User: What chemical problem does this site on the PB1 domain of rice auxin-responsive protein IAA27 pose for a nanobody?

Advisor: It mixes charged side chains, mostly acidic, with nonpolar ones. A binder has to cover the nonpolar surface while compensating any charges it takes out of water. All structures and binding outcomes here are computed, not measured.

User: I'll number each chain sequentially, without an antibody scheme.

Target: NMFAKVHMDGYKVGRKINLRAHRNYDSLRRVLTKMTHNFFCPADYSSTNKGEEDCAKSDEFIFLYEDFEGDRMLVGDVPWELFLASAKRLYIAKN

Starting nanobody: QVQLVESGGGSVQPGGSLRLSCVVSGYTSNLNAVGWFRQVPGKGLEWVSGIIIRLGRAYYADSVKGRFTISQDNAKNTVYLQMNSLKPEDTAMYYCAAEEYSYSSDREFEYWGKGTQVTVSS

Modelled complex:
């Protein structure tokens, strides 16, 4: 197992994700997108008609990672194997 | 297209060293990464090491950290894997692979050499 913290823009507390539970970027991006949606569109809003258009859209956020040298890079910029070998933290940041 | 030719494999005793070479030729302007993979017969491919060509940044699987070093020589269009402190578990066919910038790939290694055998035994 390899857990990485996911930091969300504007919040002090992140969540953890097991990077080794994912086989590719498609799998990881789905979880990060779901995490973004759940965090900015809480479940109690999903069942109402109020302000549903105010929920976060996937294209408003970018996914970054911090590597072992402290550089921030886009999730998806390097082959999956290199990402797994180098990623220390993930970030969900507003564009 | 990109073509990859490995060399430098052979037989060595435990604790020994080998240096693998991967000569990269063809159309290389979109080359993003070169990696080394290995395969034991009957098992899947295992990623060993990789380098991002433009940055010169090296990456390693946990199983080889501290023992293997990947490097590049831009003048020779060659990527090396220096393998020190070799163990019987390192016995495998070693493949060099290349990844290009491409919308159609999910950052996958698309080009592969034919491999070079590394055997570590007493």
């Amino acid at each position: 197992n390899m857990f990485a913290k996911v930091h969300m823009d504007g919040y002090k507390v992140g969540r953890k994700i097991n990077l080794r539970a994912h086989r590719n970027y498609d799998s990881l991006r789905r979880v990060l997108t779901k995490m973004t949606h759940n965090f900015f569109c809480p479940a109690d809003y999903s069942s109402t008609n109020k302000g549903e258009e105010d929920c976060a859209k996937s294209d408003e956020f970018i996914f970054l990672y911090e590597d072992f040298e402290g550089d921030r890079m886009l999730v998806g910029d390097v082959p999956w194997e290199l990402f797994l070998a180098s990623a220390k933290r993930l970030y969900i940041a507003k564009n | 297209q990109v073509q990859l030719v490995e060399s430098g494999g052979g037989s060595v005793q435990p604790g020994g060293s080998l240096r693998l070479s991967c000569v990269v030729s063809g159309y290389t302007s979109n080359l993003n990464a070169v990696g080394w993979f290995r395969q034991v017969p009957g098992k899947g491919l295992e990623w060993v090491s990789g380098i991002i060509i433009r940055l010169g940044r090296a990456y390693y699987a946990d199983s080889v950290k501290g023992r293997f070093t990947i490097s590049q020589d831009n003048a020779k269009n060659t990527v090396y894997l220096q393998m020190n402190s070799l163990k019987p578990e390192d016995t495998a066919m070693y493949y060099c692979a290349a990844e290009e910038y491409s919308y159609s790939s999910d950052r996958e290694f698309e080009y592969w050499g034919k491999g070079t055998q590394v055997t570590v035994s007493s």

The binder's Ile51, in CDR2, only grazes target Leu82. Would I51R change binding?

Advisor: Yes, predicted binding is stronger, so I51R is kept. Arg51 also only grazes Leu82. Elsewhere, binder Asn32 gains a hydrogen bond to the target's Asp77 backbone, Leu55 meets target Met73 and Tyr59 meets target Ala85, though Arg57 loses its salt bridge to target Glu69. The benefit is probably indirect.

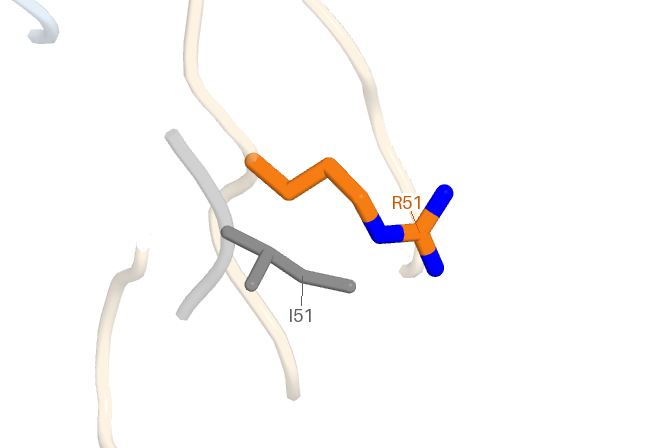
I51R, with the old side chain gray and the new one orange; target residues, blue in these close-ups, are too distant to appear. These views use one predicted model apiece and draw its polar contacts as dashes; a bond that most other predictions lack is treated as absent in the text.

User: Phe109 in CDR3 rests on target Pro79 and Leu82. Will the target be bound less tightly after F109V?

Advisor: Yes, far less tightly in the prediction, which finds no reliable binding arrangement. Valine is probably too short to replace the ring over this nonpolar patch.

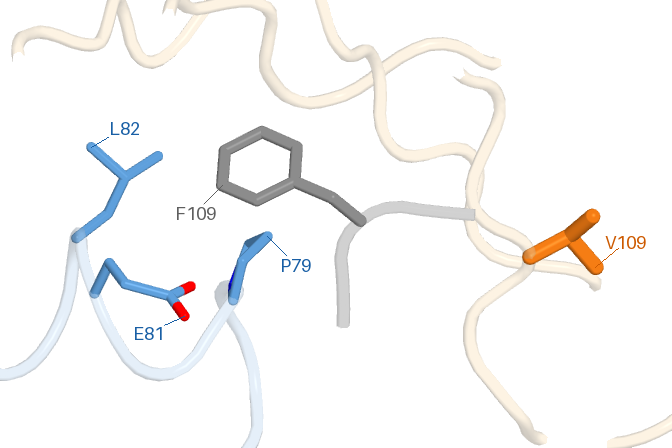
F109V laid onto the earlier design's pose, with target Pro79, Glu81 and Leu82.

User: Leu55 in CDR2 lies against target Met73. Would L55K make this a poorer binder?

Advisor: No, a better one by prediction, and L55K joins the running best. Lys55 keeps the Met73 contact and takes over Arg57's salt bridges to target Asp67 and Asp71. Its hydrocarbon stem and charged tip seem to suit this mixed surface.

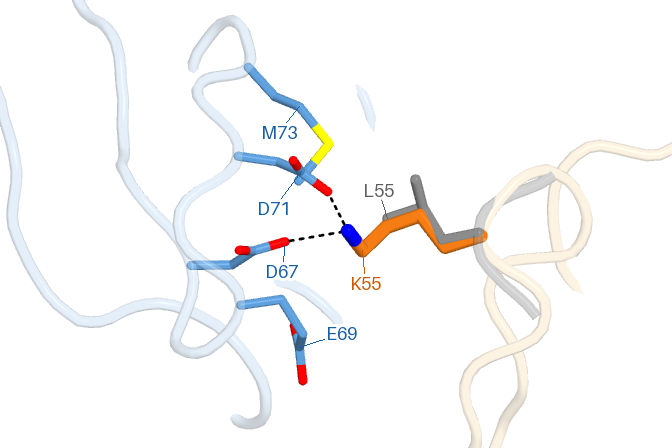
L55K with target Asp67, Glu69, Asp71 and Met73.

User: In this design, CDR2's Arg57 touches target Glu69 and forms a salt bridge with it. After R57K, is binding more or less avid?

Advisor: Less avid, the prediction suggests. Lys57 pairs with target Asp67, Glu69 and Asp71, but Lys55 loses Asp67, Ile52 leaves target Leu82, and binder Asp62 loses its bridge to target Arg20. The two lysines may be competing for the same acids.

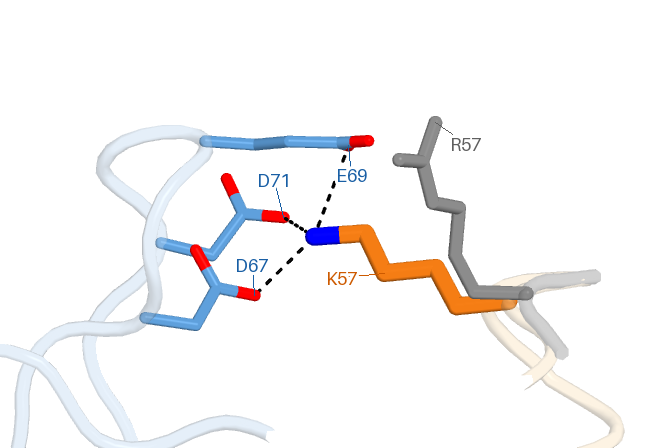
R57K with target Asp67, Glu69 and Asp71.

User: Arg107 in CDR3 lies along target Asp77, Val78 and Pro79, with a backbone hydrogen bond to Gly76. Does R107F strengthen, weaken or preserve binding?

Advisor: It weakens binding greatly, by this estimate. Phe107 only skims that loop, and binder Ser105 and Asp106 lose contacts with target Arg29. A rigid, uncharged ring probably cannot follow the acidic loop as arginine does.

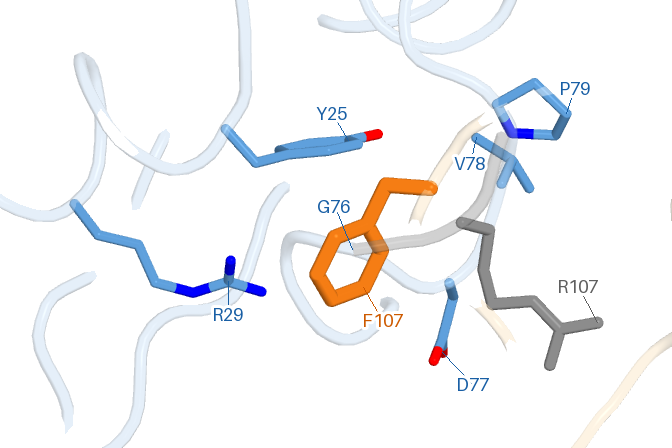
R107F with target Tyr25, Arg29 and Gly76 through Pro79.

User: Its neighbor Asp106 forms a salt bridge with target Arg29, touches Tyr25 and bonds backbone to backbone with Gly76, but sits near the like-charged Asp26. Would the D106S variant lose grip?

Advisor: Yes, its predicted grip loosens sharply. Ser106 makes no lasting contact, and Ser105 loses its hydrogen bond to target Arg29. The salt bridge apparently outweighs any repulsion from Asp26.

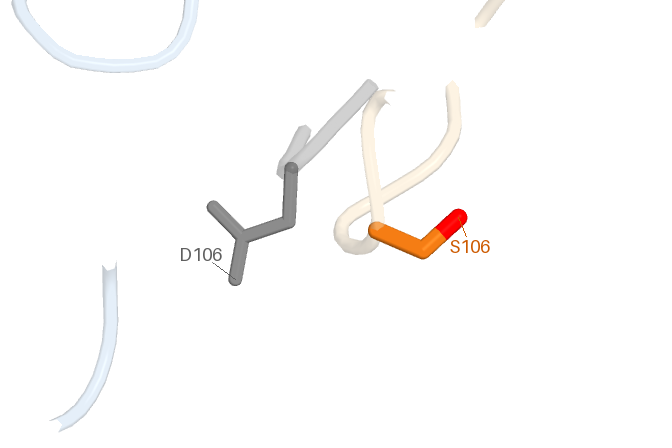
D106S, with the old binder laid onto the new pose and no target residue near enough to draw.

User: Asn32 in CDR1 hydrogen-bonds to the backbone of target Asp77. Would N32D bind any differently from the running best?

Advisor: No, predicted binding is essentially the same, so Asn32 stays. Asp32 loses that bond, while binder Arg54 gains a hydrogen bond and a salt bridge with Asp77, which may compensate.

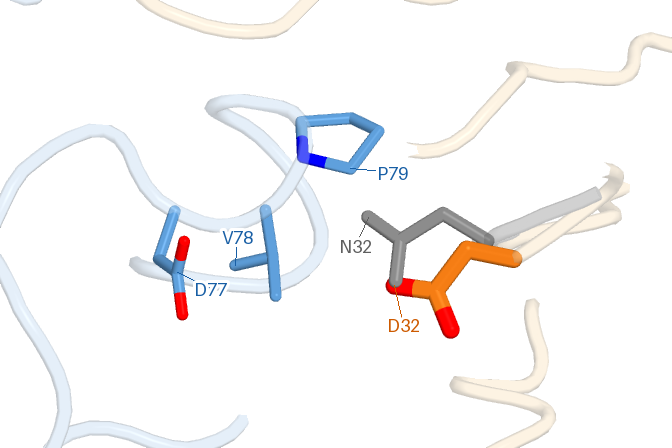
N32D with target Asp77, Val78 and Pro79.

User: Ala33 in CDR1 sits against target Pro79. Will binding be less tight after A33V?

Advisor: Yes, it is expected to be much less tight. Val33 reaches target Leu82 as well as Pro79, but binder Asp106 loses its backbone bond to target Gly76, and Asp62 its bridge to target Arg20. The extra bulk may push the binder out of position.

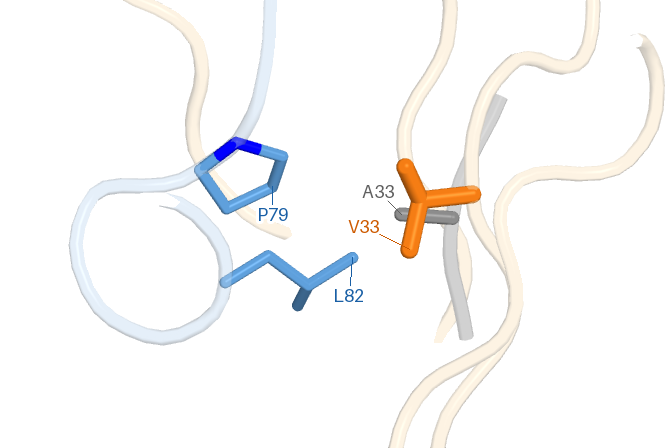
A33V with target Pro79 and Leu82.

User: Suppose N32L replaced Asn32 and its bond to the target's Asp77 backbone. Would the binder become poorer?

Advisor: No, it is modelled as better, and N32L is carried forward. Leu32 only brushes target Asp77 and Pro79. In CDR2, Lys55 gains a salt bridge and Gly56 a backbone hydrogen bond, both to target Glu69, while Trp47 and Ile52 leave target Leu82. The gain may come from reseating the loops.

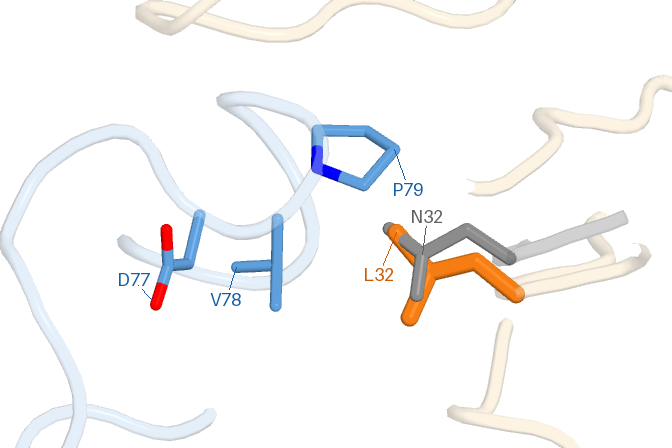
N32L with target Asp77, Val78 and Pro79.

User: Asp106 still engages target Tyr25, Arg29 and Gly76. After D106G, is binding more or less avid?

Advisor: Less avid, according to the model. Gly106 keeps only a faint touch on Gly76, and Arg107 loses a salt bridge to target Asp77. Like serine, glycine offers Arg29 no counter-charge, which likely accounts for the loss.

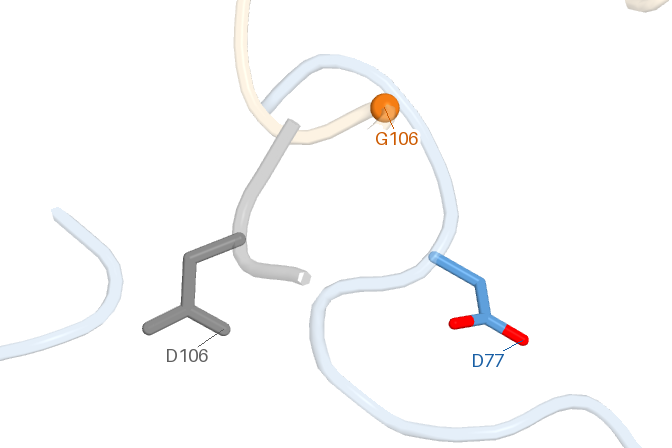
D106G, with the old binder laid onto the new pose, beside target Asp77.

User: Ser105 in CDR3 now just brushes target Arg29, Val75 and Gly76. What is your estimate for S105N?

Advisor: It preserves predicted binding and is not adopted. Asn105 only grazes Gly76, so neither side chain seems to contribute much.

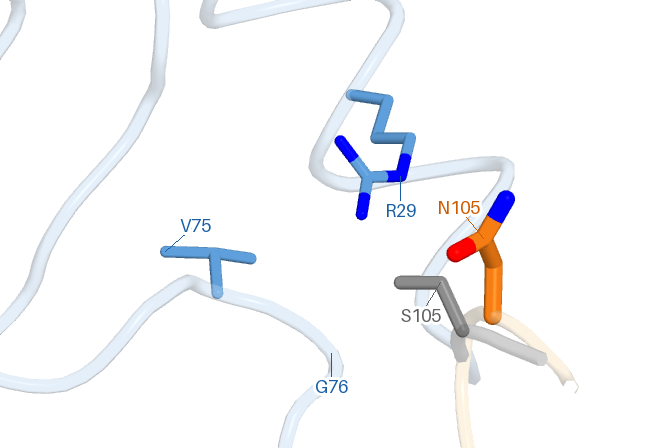
S105N with target Arg29, Val75 and Gly76.

User: Would D106I, putting a nonpolar group where aspartate meets target Tyr25 and Arg29, cost grip?

Advisor: Yes, the computed grip is far looser. Ile106 finds no stable contact, and Arg107 loses its backbone bond to target Gly76 and its bridge to Asp77. Serine, glycine and isoleucine all lack the carboxylate that appears to anchor this stretch of CDR3.

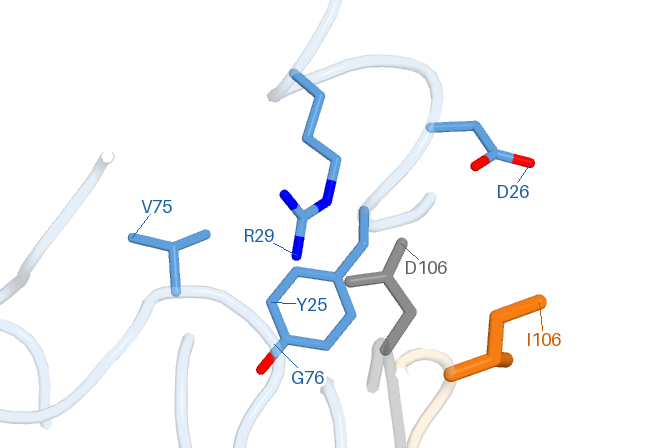
D106I with target Tyr25, Asp26, Arg29, Val75 and Gly76.

User: Tyr59 in CDR2 covers target Leu82, Ala85 and Ser86. Would Y59K change binding?

Advisor: Yes, predicted binding is weaker. Lys59 touches the same helix residues, but Lys55 no longer lies against target Glu69, and Gly56 loses its hydrogen bond there. A broad ring probably suits this uncharged patch better than a flexible cation.

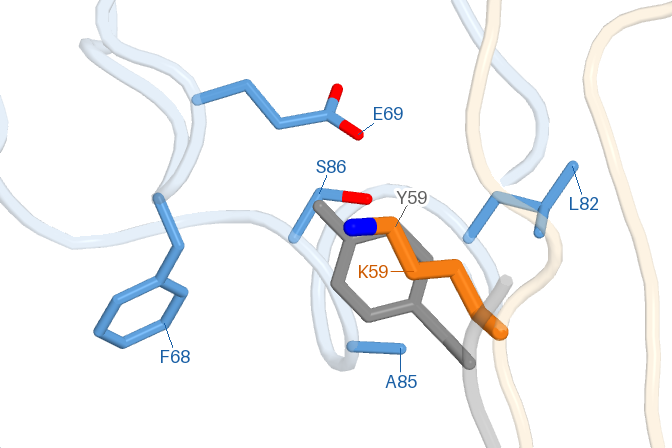
Y59K with target Phe68, Glu69, Leu82, Ala85 and Ser86.

User: Ser105 makes only glancing contact around target Arg29. Will binding be less tight after S105R?

Advisor: No, about equally tight in the model, and serine stays. Arg105 lies against Arg29 despite their like charges, while Asp106 and Arg107 lose backbone bonds to target Gly76 and Trp80, respectively. The contacts don't explain why this costs so little.

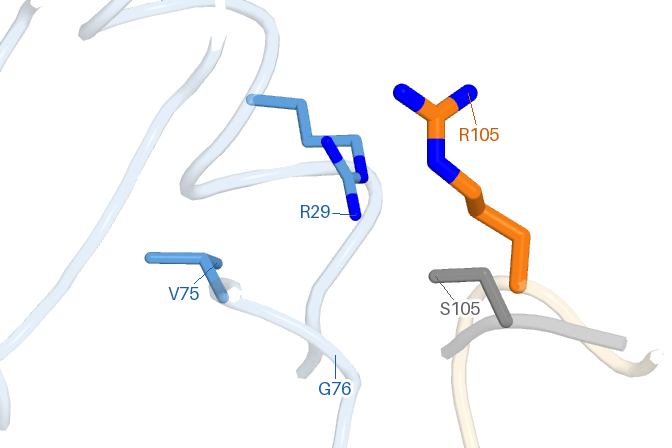
S105R with target Arg29, Val75 and Gly76.

User: Lys55 now forms salt bridges with target Asp67, Glu69 and Asp71. Would K55R make a poorer binder?

Advisor: Yes, a poorer one by prediction. Arg55 touches target Met73 but keeps only the Asp71 bridge. Arg57 gains a bridge to Glu69, yet its backbone and Gly56's lose their hydrogen bonds to that residue. Charge alone seems insufficient, and lysine's compact tip may fit among the acids better.

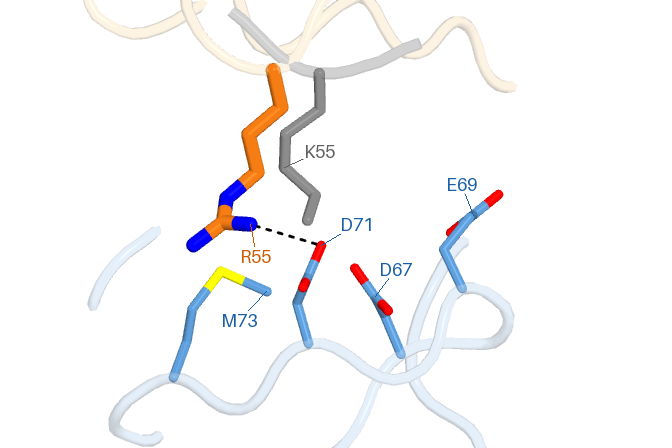
K55R with target Asp67, Glu69, Asp71 and Met73.

User: And after K55L, which returns leucine to that acidic cluster, is binding more or less avid?

Advisor: Less avid, as modelled. Leu55 rests on target Met73 and Arg57 takes back Asp67 and Asp71, but the same backbone bonds to Glu69 disappear. This supports lysine as the better partner for the cluster.

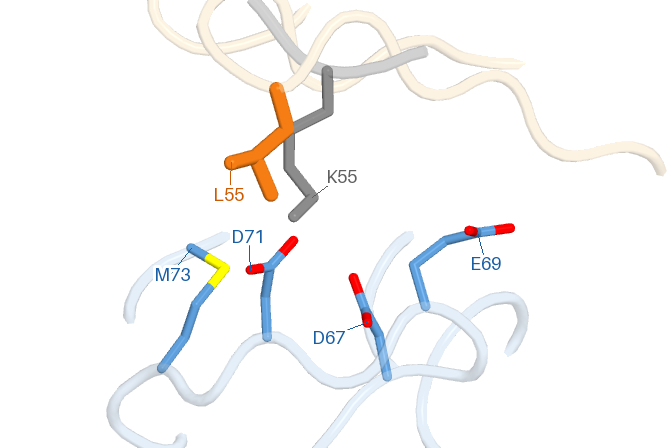
K55L with target Asp67, Glu69, Asp71 and Met73.

User: Leu32 lightly touches target Asp77 and Pro79. Does L32F strengthen, weaken or preserve binding?

Advisor: It weakens binding, by this estimate. Phe32 settles on target Val78, but Arg107 loses its salt bridge to target Asp77. Leucine does better here than both the polar residues and this ring, perhaps because it is nonpolar without crowding CDR3.

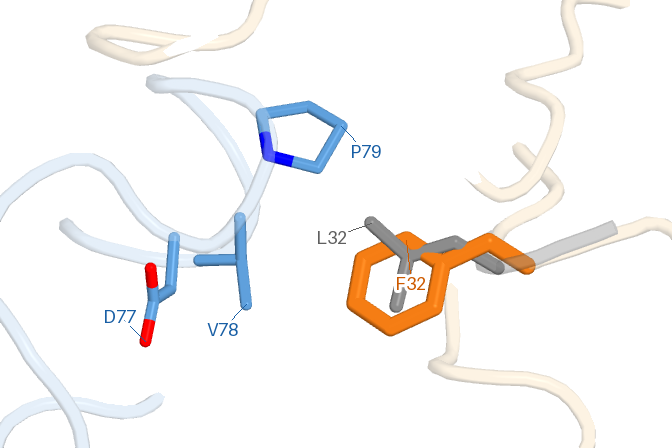
L32F with target Asp77, Val78 and Pro79.

User: Which design is best overall?

Advisor: The one with I51R+L55K+N32L. It is predicted to bind far better than the start, with moderate confidence in the modelled interface.

Final nanobody: QVQLVESGGGSVQPGGSLRLSCVVSGYTSNLLAVGWFRQVPGKGLEWVSGRIIRKGRAYYADSVKGRFTISQDNAKNTVYLQMNSLKPEDTAMYYCAAEEYSYSSDREFEYWGKGTQVTVSS

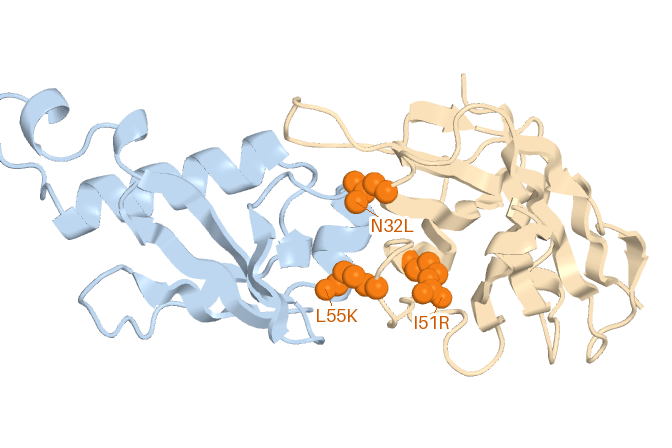
The final complex, target pale blue and binder pale orange, with side chains that differ from the start as orange spheres.

User: What does this target want from a binder?

Advisor: The predictions favor complementary charges around a closely fitted nonpolar center. The target's Asp67, Glu69 and Asp71 suit lysine at binder position 55, with arginine at 57. Target Arg29 calls for Asp106, and the loop from Gly76 to Pro79 for Arg107. The patch around target Pro79 and Leu82 suits aromatic rings at 109 and 59 and a small alanine at 33. Leu32 and Arg51 seem to help indirectly, while position 105 tolerates asparagine or arginine.

The predictions argue against removing the charge at 55, 106 or 107, swapping lysine and arginine at 55 or 57, giving up either ring, and enlarging Ala33 or Leu32. They also warn that a mutation can add contacts of its own while costing its neighbors theirs.